Engineer: The target is a winged helix-turn-helix transcriptional regulator from Rhizobiaceae: MTNNVVNIAENNKNARRLISIIEEFRKLDPEIQAQTITLFLLVVARPGITMKELVQQTGLASSSVSRNISALGERHRNGEPGHGLVRAYEDPQDRRTKRVDVTAQGRRVYETLITILAGGRPE
The starting minibinder is: SEEELRSFVEFLHEFLDLLFNYFDYLRARRRGEGVGEAERRAQRALARALRKYEQLLAEAARRAS

In silico complex, binder last:
Amino acid sequence: MTNNVVNIAENNKNARRLISIIEEFRKLDPEIQAQTITLFLLVVARPGITMKELVQQTGLASSSVSRNISALGERHRNGEPGHGLVRAYEDPQDRRTKRVDVTAQGRRVYETLITILAGGRPE
Amino acid sequence: SEEELRSFVEFLHEFLDLLFNYFDYLRARRRGEGVGEAERRAQRALARALRKYEQLLAEAARRAS
Repeated sequence: MTNNVVNIAENNKNARRLISIIEEFRKLDPEIQAQTITLFLLVVARPGITMKELVQQTGLASSSVSRNISALGERHRNGEPGHGLVRAYEDPQDRRTKRVDVTAQGRRVYETLITILAGGRPE
Repeated sequence: SEEELRSFVEFLHEFLDLLFNYFDYLRARRRGEGVGEAERRAQRALARALRKYEQLLAEAARRAS
């Protein structure tokens, strides 16, 4: 631990928490992109959010949103399994509408993040 | 609550900026490139996100009191 890191860490436990949250995603996938994390957090905040709403809120191209949701879900483009954190499905009332929910694995990841933030219990 | 949501959205914007700049810094480090500017951008983004996070905590404390 460097002198600069020690000084920051002593005065900024919240900074450590923010970095720890980012590092949890990097443990999941060392090559994960910031836009992928953004999409996951939006789905967690609004389970059942539509693909259209994700495009609107991020400003990403719809093809980019689709690829990232697939990577977070069942399948990467390279044929490897996705991370299994979300699940895309067609709205049963309107098959043209695609929605995204959080899986059990995605909930466990989210709970880890909340524990990190709440571990800011005083001391 | 509406105030709570507004504050969270403001924090989220800064946190996402931190994500972007921190990952850019890490990418520069992996390639063996000079990291000085990327490091400074990440440090500034961290400071901004930290400020918003601390604002969320202060607002939560006021509501609890």

Analyst: All structures and binding changes here are computed predictions, with no measurement to confirm them.

Engineer: My first step is p.Tyr22Phe. The binder's Tyr22, in helix 1, rests on target Ile19 and Ile22 and hydrogen-bonds to Glu23. What happens to binding?

Analyst: Predicted binding decreases, so the start remains the parent, the design the next step builds on. The variant has no reliable pose, but losing the hydroxyl that bonds to target Glu23 is a plausible cause.

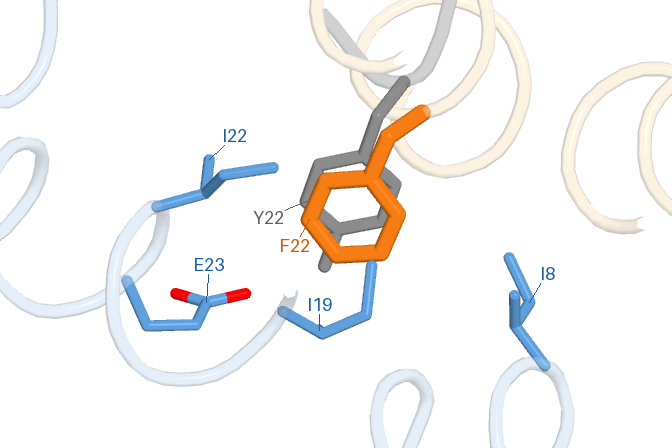
The p.Tyr22Phe swap, with the old side chain gray, the new one orange, and target Ile8, Ile19, Ile22 and Glu23 blue. Only one of the repeated predictions is pictured each time, with dashes for its possible hydrogen bonds; some don't hold up in repeat predictions, and the text doesn't count them.

Engineer: What would you expect from p.Leu19Ile+p.Tyr22Arg? Besides that tyrosine, it replaces binder Leu19, which touches target Ile22, Ala34 and Ile37.

Analyst: Expect weaker binding, likely, and the parent stays. The pose is too uncertain to read. Both swaps may disturb nonpolar packing around target Ile22, and I can't separate their effects.

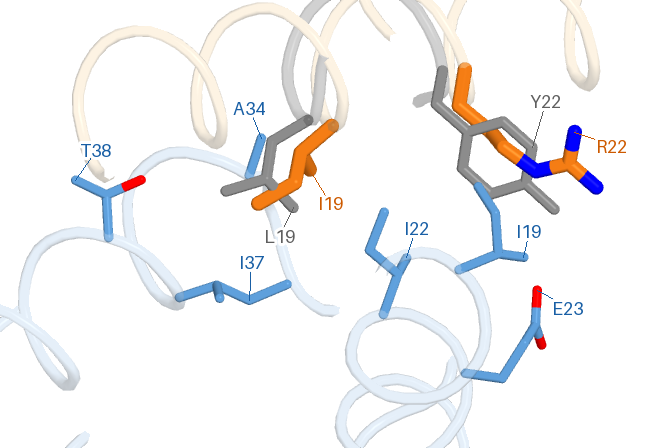
The p.Leu19Ile+p.Tyr22Arg swaps with target Ile19, Ile22, Glu23, Ala34, Ile37 and Thr38.

Engineer: Binder Phe23 sits among target Ile22, Arg26, Ile32, Gln33, Ala34 and Ile37. How would you describe the impact of p.Phe23Trp?

Analyst: Negative, most likely, by the prediction, so it is dropped. No dependable pose emerges. I infer that a site surrounding phenylalanine so closely has little room for a larger ring.

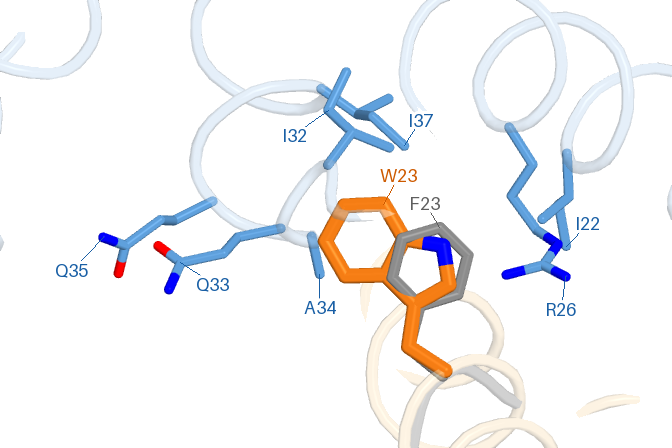
The p.Phe23Trp variant laid onto the parent's pose, near target Ile22, Arg26, Ile32 and Ile37.

Engineer: Does p.Tyr22Phe+p.Arg30Leu reduce affinity? Binder Tyr22 bonds to target Glu23, while binder Arg30 forms a salt bridge with target Glu31 and lies near the similarly charged Arg26.

Analyst: Yes, predicted affinity seems to decrease, and the parent stands. The variant can't be placed with confidence. Any relief from charge repulsion apparently fails to repay the loss of the hydroxyl and the salt bridge.

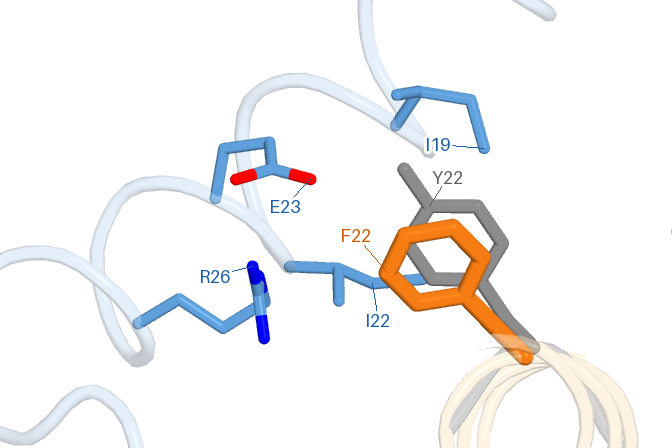
The p.Tyr22Phe swap, with the variant laid onto the parent's pose, beside target Ile19, Ile22, Glu23 and Arg26.

Engineer: Binder Leu16, midway along helix 1, leans on target Thr38. Is binding preserved with p.Leu16Arg?

Analyst: Preserved and greatly improved in the prediction, making this the new parent. Arg16 still touches target Thr38, and binder Leu5, Phe8 and Leu12 gain contacts with target Arg46, Ala45 and Leu42, respectively. A polar residue may suit the threonine's surroundings better than leucine, letting the start of the helix settle against the target.

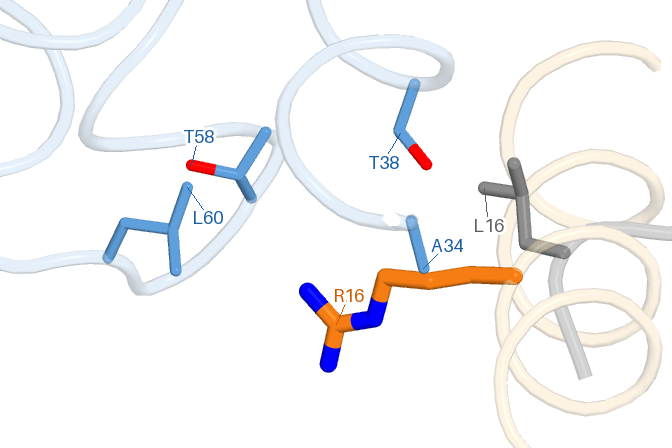
The p.Leu16Arg swap with target Ala34, Thr38, Thr58 and Leu60.

Engineer: I'm planning p.Phe8Ser+p.Arg16His. Binder Phe8 contacts target Leu41 and Ala45, and binder Arg16 contacts target Thr38. What happens?

Analyst: Computed binding stays put, and so does the parent. Ser8 has no lasting contact, while His16 touches and hydrogen-bonds to target Thr38. Binder Glu39 also reaches target Asn4, and binder Glu54 bonds to target Asn14. Either the Phe8 ring matters little or these gains offset its loss.

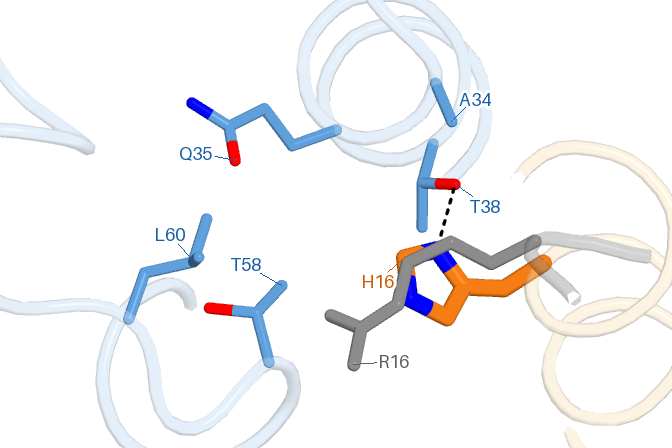
The p.Arg16His swap with target Ala34, Gln35, Thr38, Thr58 and Leu60.

Engineer: Binder Ala42, in helix 2, makes no consistent contact with the target. What would you expect from p.Ala42Phe?

Analyst: Expect stronger binding, probably, and this becomes the parent. Phe42 reaches target Ile19, and binder Gln43 hydrogen-bonds to the backbone of target Ile8. The ring seems to cover a hydrophobic surface that alanine is too short to reach.

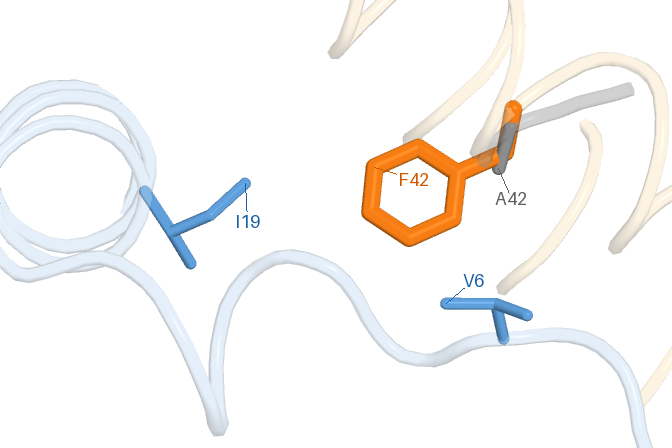
The p.Ala42Phe swap with target Val6 and Ile19.

Engineer: What is the impact of p.Leu26Gln+p.Leu46Ile? Binder Leu26 lies along target Arg26, and binder Leu46, in helix 2, meets target Ile8 and Ala15.

Analyst: Strongly negative, most likely, in the prediction, so neither swap is kept. Gln26 hydrogen-bonds to target Arg26, Ile46 touches target Ile8, Ala9, Ala15 and Ile19, and binder Phe15 picks up target Leu18. Those contacts don't explain the drop. Isoleucine branches close to the backbone and may suit this helix less well, but either swap could be responsible.

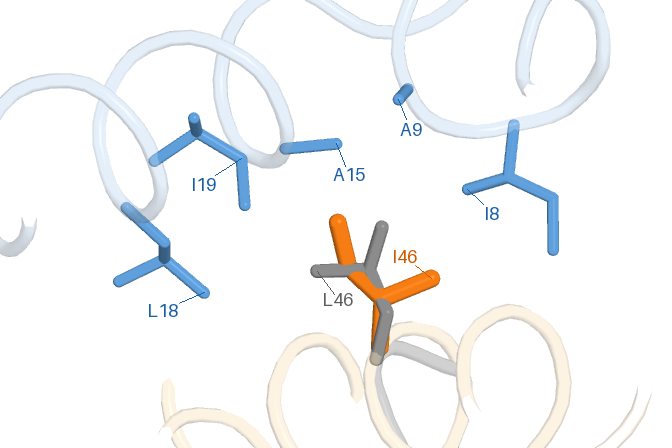
The p.Leu46Ile swap with target Ile8, Ala9, Ala15, Leu18 and Ile19.

Engineer: Does p.Leu46Phe alone, at that same contact with target Ile8 and Ala15, reduce affinity?

Analyst: Yes, modelled affinity seems to fall sharply, and we keep the parent. Phe46 retains both partners and adds target Ile19. However, binder Phe42 loses that isoleucine, binder Gln43 loses its backbone bond, and binder Leu26 leaves target Arg26. The bulkier ring probably crowds its neighbors.

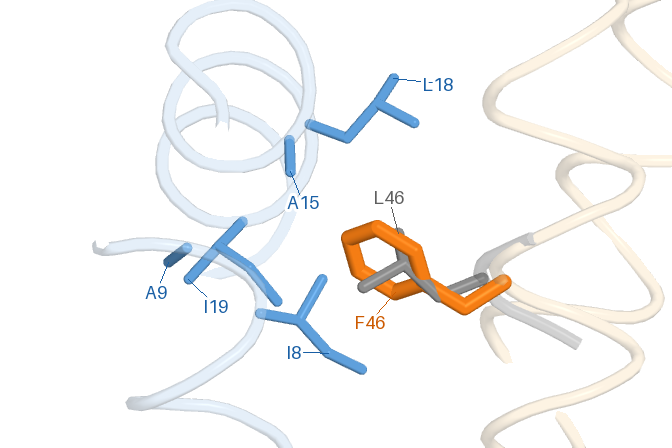
The p.Leu46Phe swap with target Ile8, Ala9, Ala15, Leu18 and Ile19.

Engineer: Is binding preserved with p.Leu26Glu, replacing the leucine that rests on target Arg26?

Analyst: No, it's predicted to be reduced, so the parent holds. Glu26 makes a salt bridge with target Arg26 but also approaches the target's negative Glu23, while binder Phe15 gains target Ile21. Repulsion and lost nonpolar contact may outweigh the new charge pair.

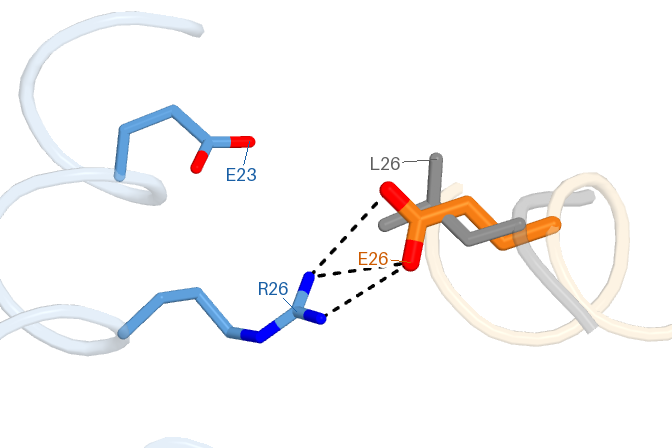
The p.Leu26Glu swap with target Glu23 and Arg26.

Engineer: My next step is p.Leu5Phe+p.Phe15Tyr. Binder Leu5 touches target Arg46, and binder Phe15 touches target Ile22 and Leu41. What happens to binding?

Analyst: Predicted binding increases, and both swaps join the parent. Phe5 spreads across target Leu42, Ala45, Arg46 and Gln57. Tyr15 keeps the old partners, adds target Leu18 and hydrogen-bonds to its backbone. Binder Glu2 also forms a salt bridge with target Arg46, and binder Leu46 reaches target Ile19. Broader packing and a satisfied hydroxyl could both help, though I can't divide the credit.

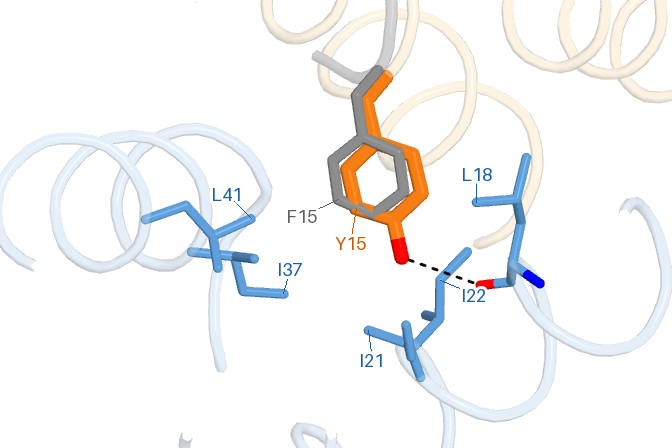
The p.Phe15Tyr swap with target Leu18, Ile21, Ile22, Ile37 and Leu41.

Engineer: The binder's own Leu18 sits against target Ile22. What would you expect from p.Leu18Phe?

Analyst: Expect weaker binding, likely, so it isn't carried forward. Phe18 touches target Ile19 as well as Ile22, but binder Tyr22, Leu26 and Leu46 lose packing against target Glu23, Arg26 and Ile19, respectively. The added bulk seems to gain its contact at their expense.

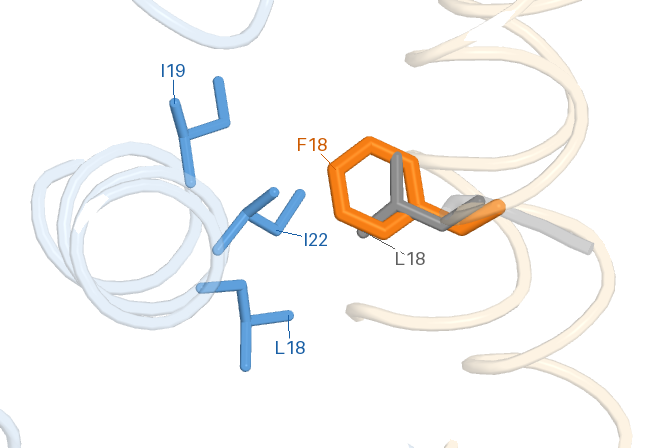
The p.Leu18Phe swap with target Leu18, Ile19 and Ile22.

Engineer: How would you describe the impact of p.Tyr22Phe+p.Tyr53Phe? Binder Tyr22 touches target Ile19 and Ile22 and bonds to Glu23. Binder Tyr53, in helix 2, meets target Asn14, Leu18 and Leu117.

Analyst: Negative, most likely, as computed, leaving the parent in place. Phe53 keeps the same partners, while Phe22 keeps the isoleucines but loses target Glu23. New contacts form with target Asn4 and Val5, but binder Leu26 slips off target Arg26 and binder Leu46 off target Ile19. Since p.Tyr22Phe alone also fares worse, I suspect its missing hydrogen bond.

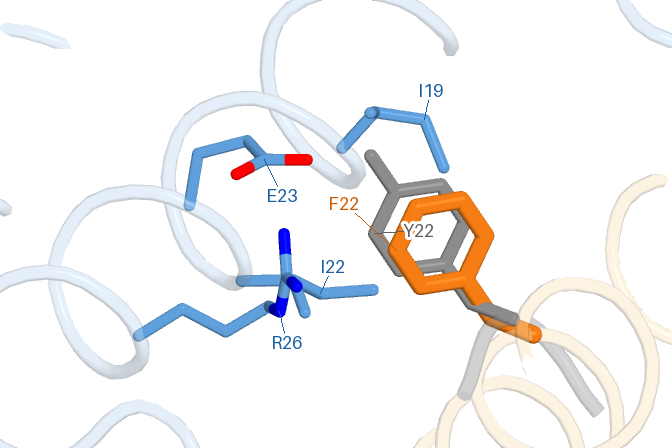
The p.Tyr22Phe swap with target Ile19, Ile22, Glu23 and Arg26.

Engineer: Binder Arg44, in helix 2, has no stable target partner. Does p.Arg44Leu reduce affinity?

Analyst: No, predicted affinity seems steady, and the parent is unchanged. Leu44 finds no partner either, so this position probably contributes little. Binder His13 loses a hydrogen bond to the backbone of target Gln57, at no evident cost.

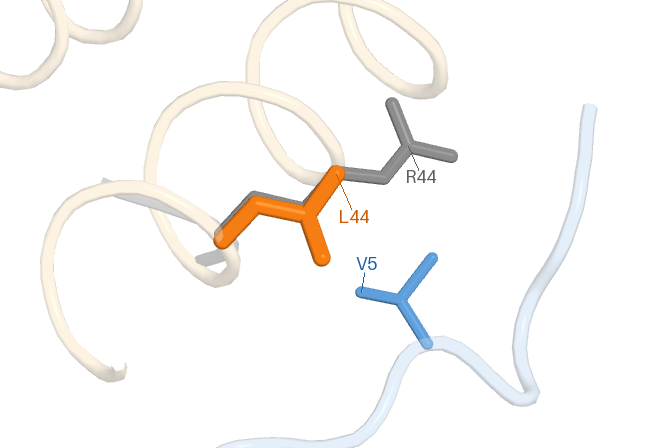
The p.Arg44Leu swap with target Val5.

Engineer: Binder Glu54 only grazes target Asn12 and Asn14. Is binding preserved with p.Glu54His?

Analyst: Yes, essentially preserved in the prediction, and the parent stays. His54 hydrogen-bonds to target Asn14. A bond at the rim may add little because water can serve the same groups about as well.

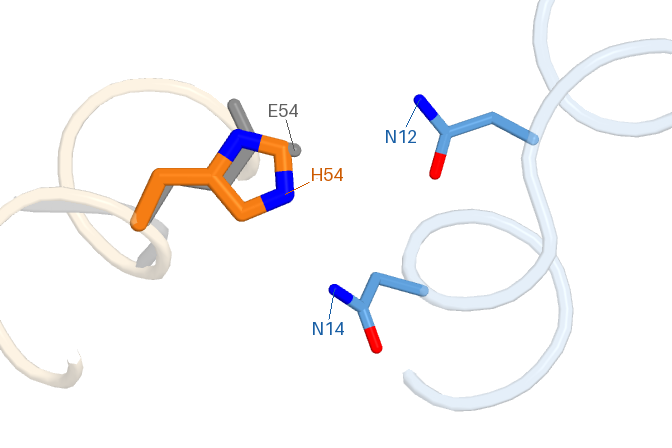
The p.Glu54His swap with target Asn12 and Asn14.

Engineer: I'm planning p.Phe5Asp, replacing the ring that covers target Leu42, Ala45, Arg46 and Gln57. What happens?

Analyst: Modelled binding decreases, so Phe5 stays. Asp5 holds no contact, even with the target's positive Arg46. Binder Glu2 loses its salt bridge, and binder Phe8 and Val9 lose target Leu41 and Gln57, respectively. Gains elsewhere, including bonds to the backbones of target Gln57 and Leu117, don't compensate. The ring probably anchors this end of helix 1.

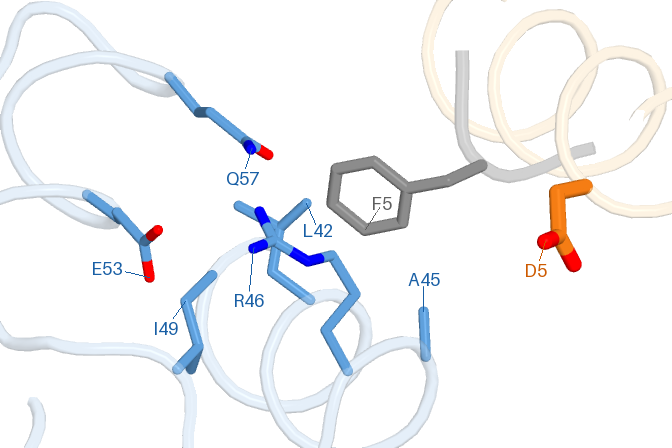
The p.Phe5Asp swap with target Leu42, Ala45, Arg46, Ile49, Glu53 and Gln57.

Engineer: What would you expect from p.Phe5Gly+p.Tyr22Glu? It removes that same ring and the tyrosine that meets target Ile19, Ile22 and Glu23.

Analyst: Expect much weaker binding, likely, and neither swap is kept. The binder shifts position, Gly5 has no lasting contact, and binder Glu2, Phe8 and Val9 suffer the same losses again. Glu22 touches target Ile22 and pairs with Arg26, but lies near the target's acidic Glu23. Removing rings at separate sites along helix 1 probably loosens it, and glycine may weaken the helix itself.

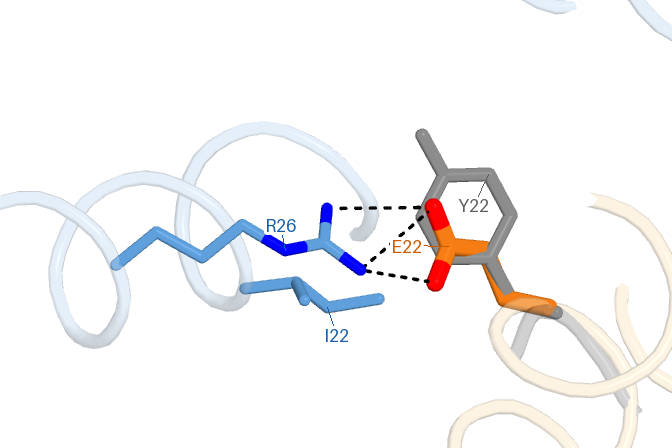
The p.Tyr22Glu swap, with the parent laid onto the new pose, beside target Ile22 and Arg26.

Engineer: Binder Arg16 now touches target Thr38 and bonds to the backbone of target Thr58. What is the impact of p.Arg16Ser?

Analyst: Negligible, most likely, on predicted binding, so the parent keeps arginine. Ser16 touches and hydrogen-bonds to target Thr38, while binder Phe5 loses target Gln57. With serine tolerated here, and histidine in a paired swap, the benefit of p.Leu16Arg seems to come from polarity more than from length or charge.

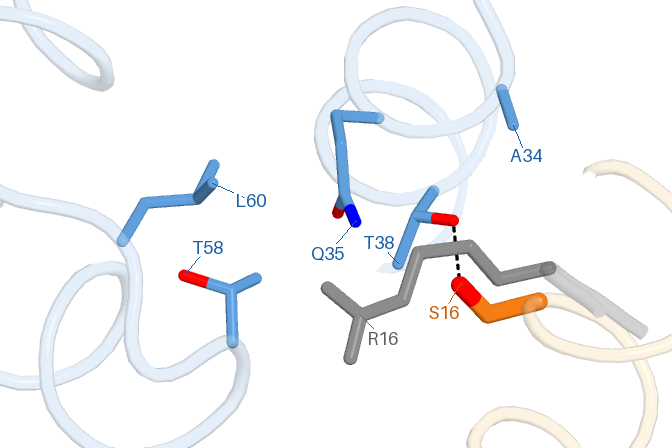
The p.Arg16Ser swap with target Ala34, Gln35, Thr38, Thr58 and Leu60.

Engineer: Does p.Phe11Ala+p.Leu46Ile reduce affinity? Binder Phe11 rests on target Leu18, and binder Leu46 on target Ala15 and Ile19.

Analyst: Yes, computed affinity seems to drop steeply, and the parent remains. Ala11 makes no stable contact, and Ile46 merely brushes target Ile8 and Ala15. Binder Leu18 gains target Leu18, but binder Phe5 and His13 lose target Gln57. Thinner packing on both helices is the likely cause, though neither swap is isolated.

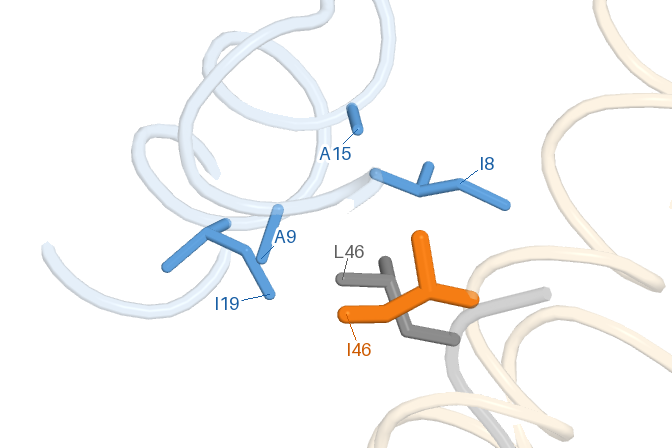
The p.Leu46Ile swap with target Ile8, Ala9, Ala15 and Ile19.

Engineer: Which design ranks best overall?

Analyst: The one carrying p.Leu5Phe+p.Phe15Tyr+p.Leu16Arg+p.Ala42Phe. It is predicted to bind far better than the start, with a confidently modelled interface. Its sequence is: SEEEFRSFVEFLHEYRDLLFNYFDYLRARRRGEGVGEAERRFQRALARALRKYEQLLAEAARRAS

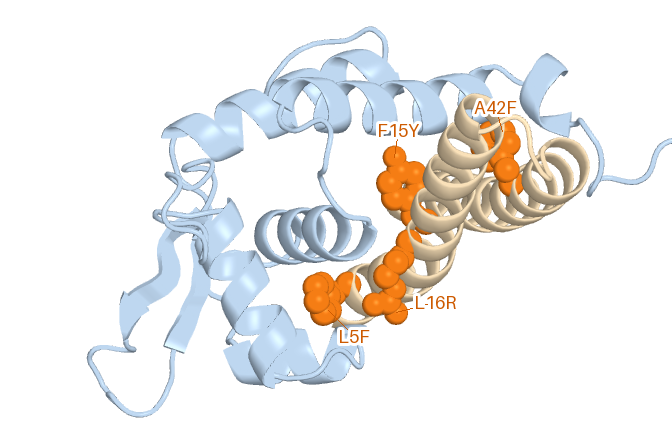
The whole final complex, with the target pale blue, the binder pale orange, and side chains that differ from the start as orange spheres.

Engineer: What does this target want from a binder?

Analyst: The predictions favor closely fitted hydrophobic side chains on both helices. On helix 1, binder Phe11, Tyr15, Leu18, Leu19 and Phe23 cover the surface around target Leu18, Ile22, Ile37 and Leu41. Binder position 22 favors tyrosine, which both packs and bonds to target Glu23, and position 16 favors a polar residue beside target Thr38. Phenylalanine at binder position 5, favored together with Tyr15, covers target Leu42, Ala45 and Arg46. On helix 2, they favor phenylalanine at 42 and leucine at 46, against target Ile19 and Ala15, with binder Leu50 and Tyr53 continuing that face.

They disfavor larger rings at binder positions 18, 23 and 46, and acidic residues at 5 and 26. Isoleucine at 46 and glutamate at 22 look risky too, though both appear only in paired swaps. Binder positions 44 and 54 tolerate the swaps tried. Above all, the predictions favor swaps that leave neighboring contacts intact, since an extra hydrogen bond or salt bridge does not by itself make a design better.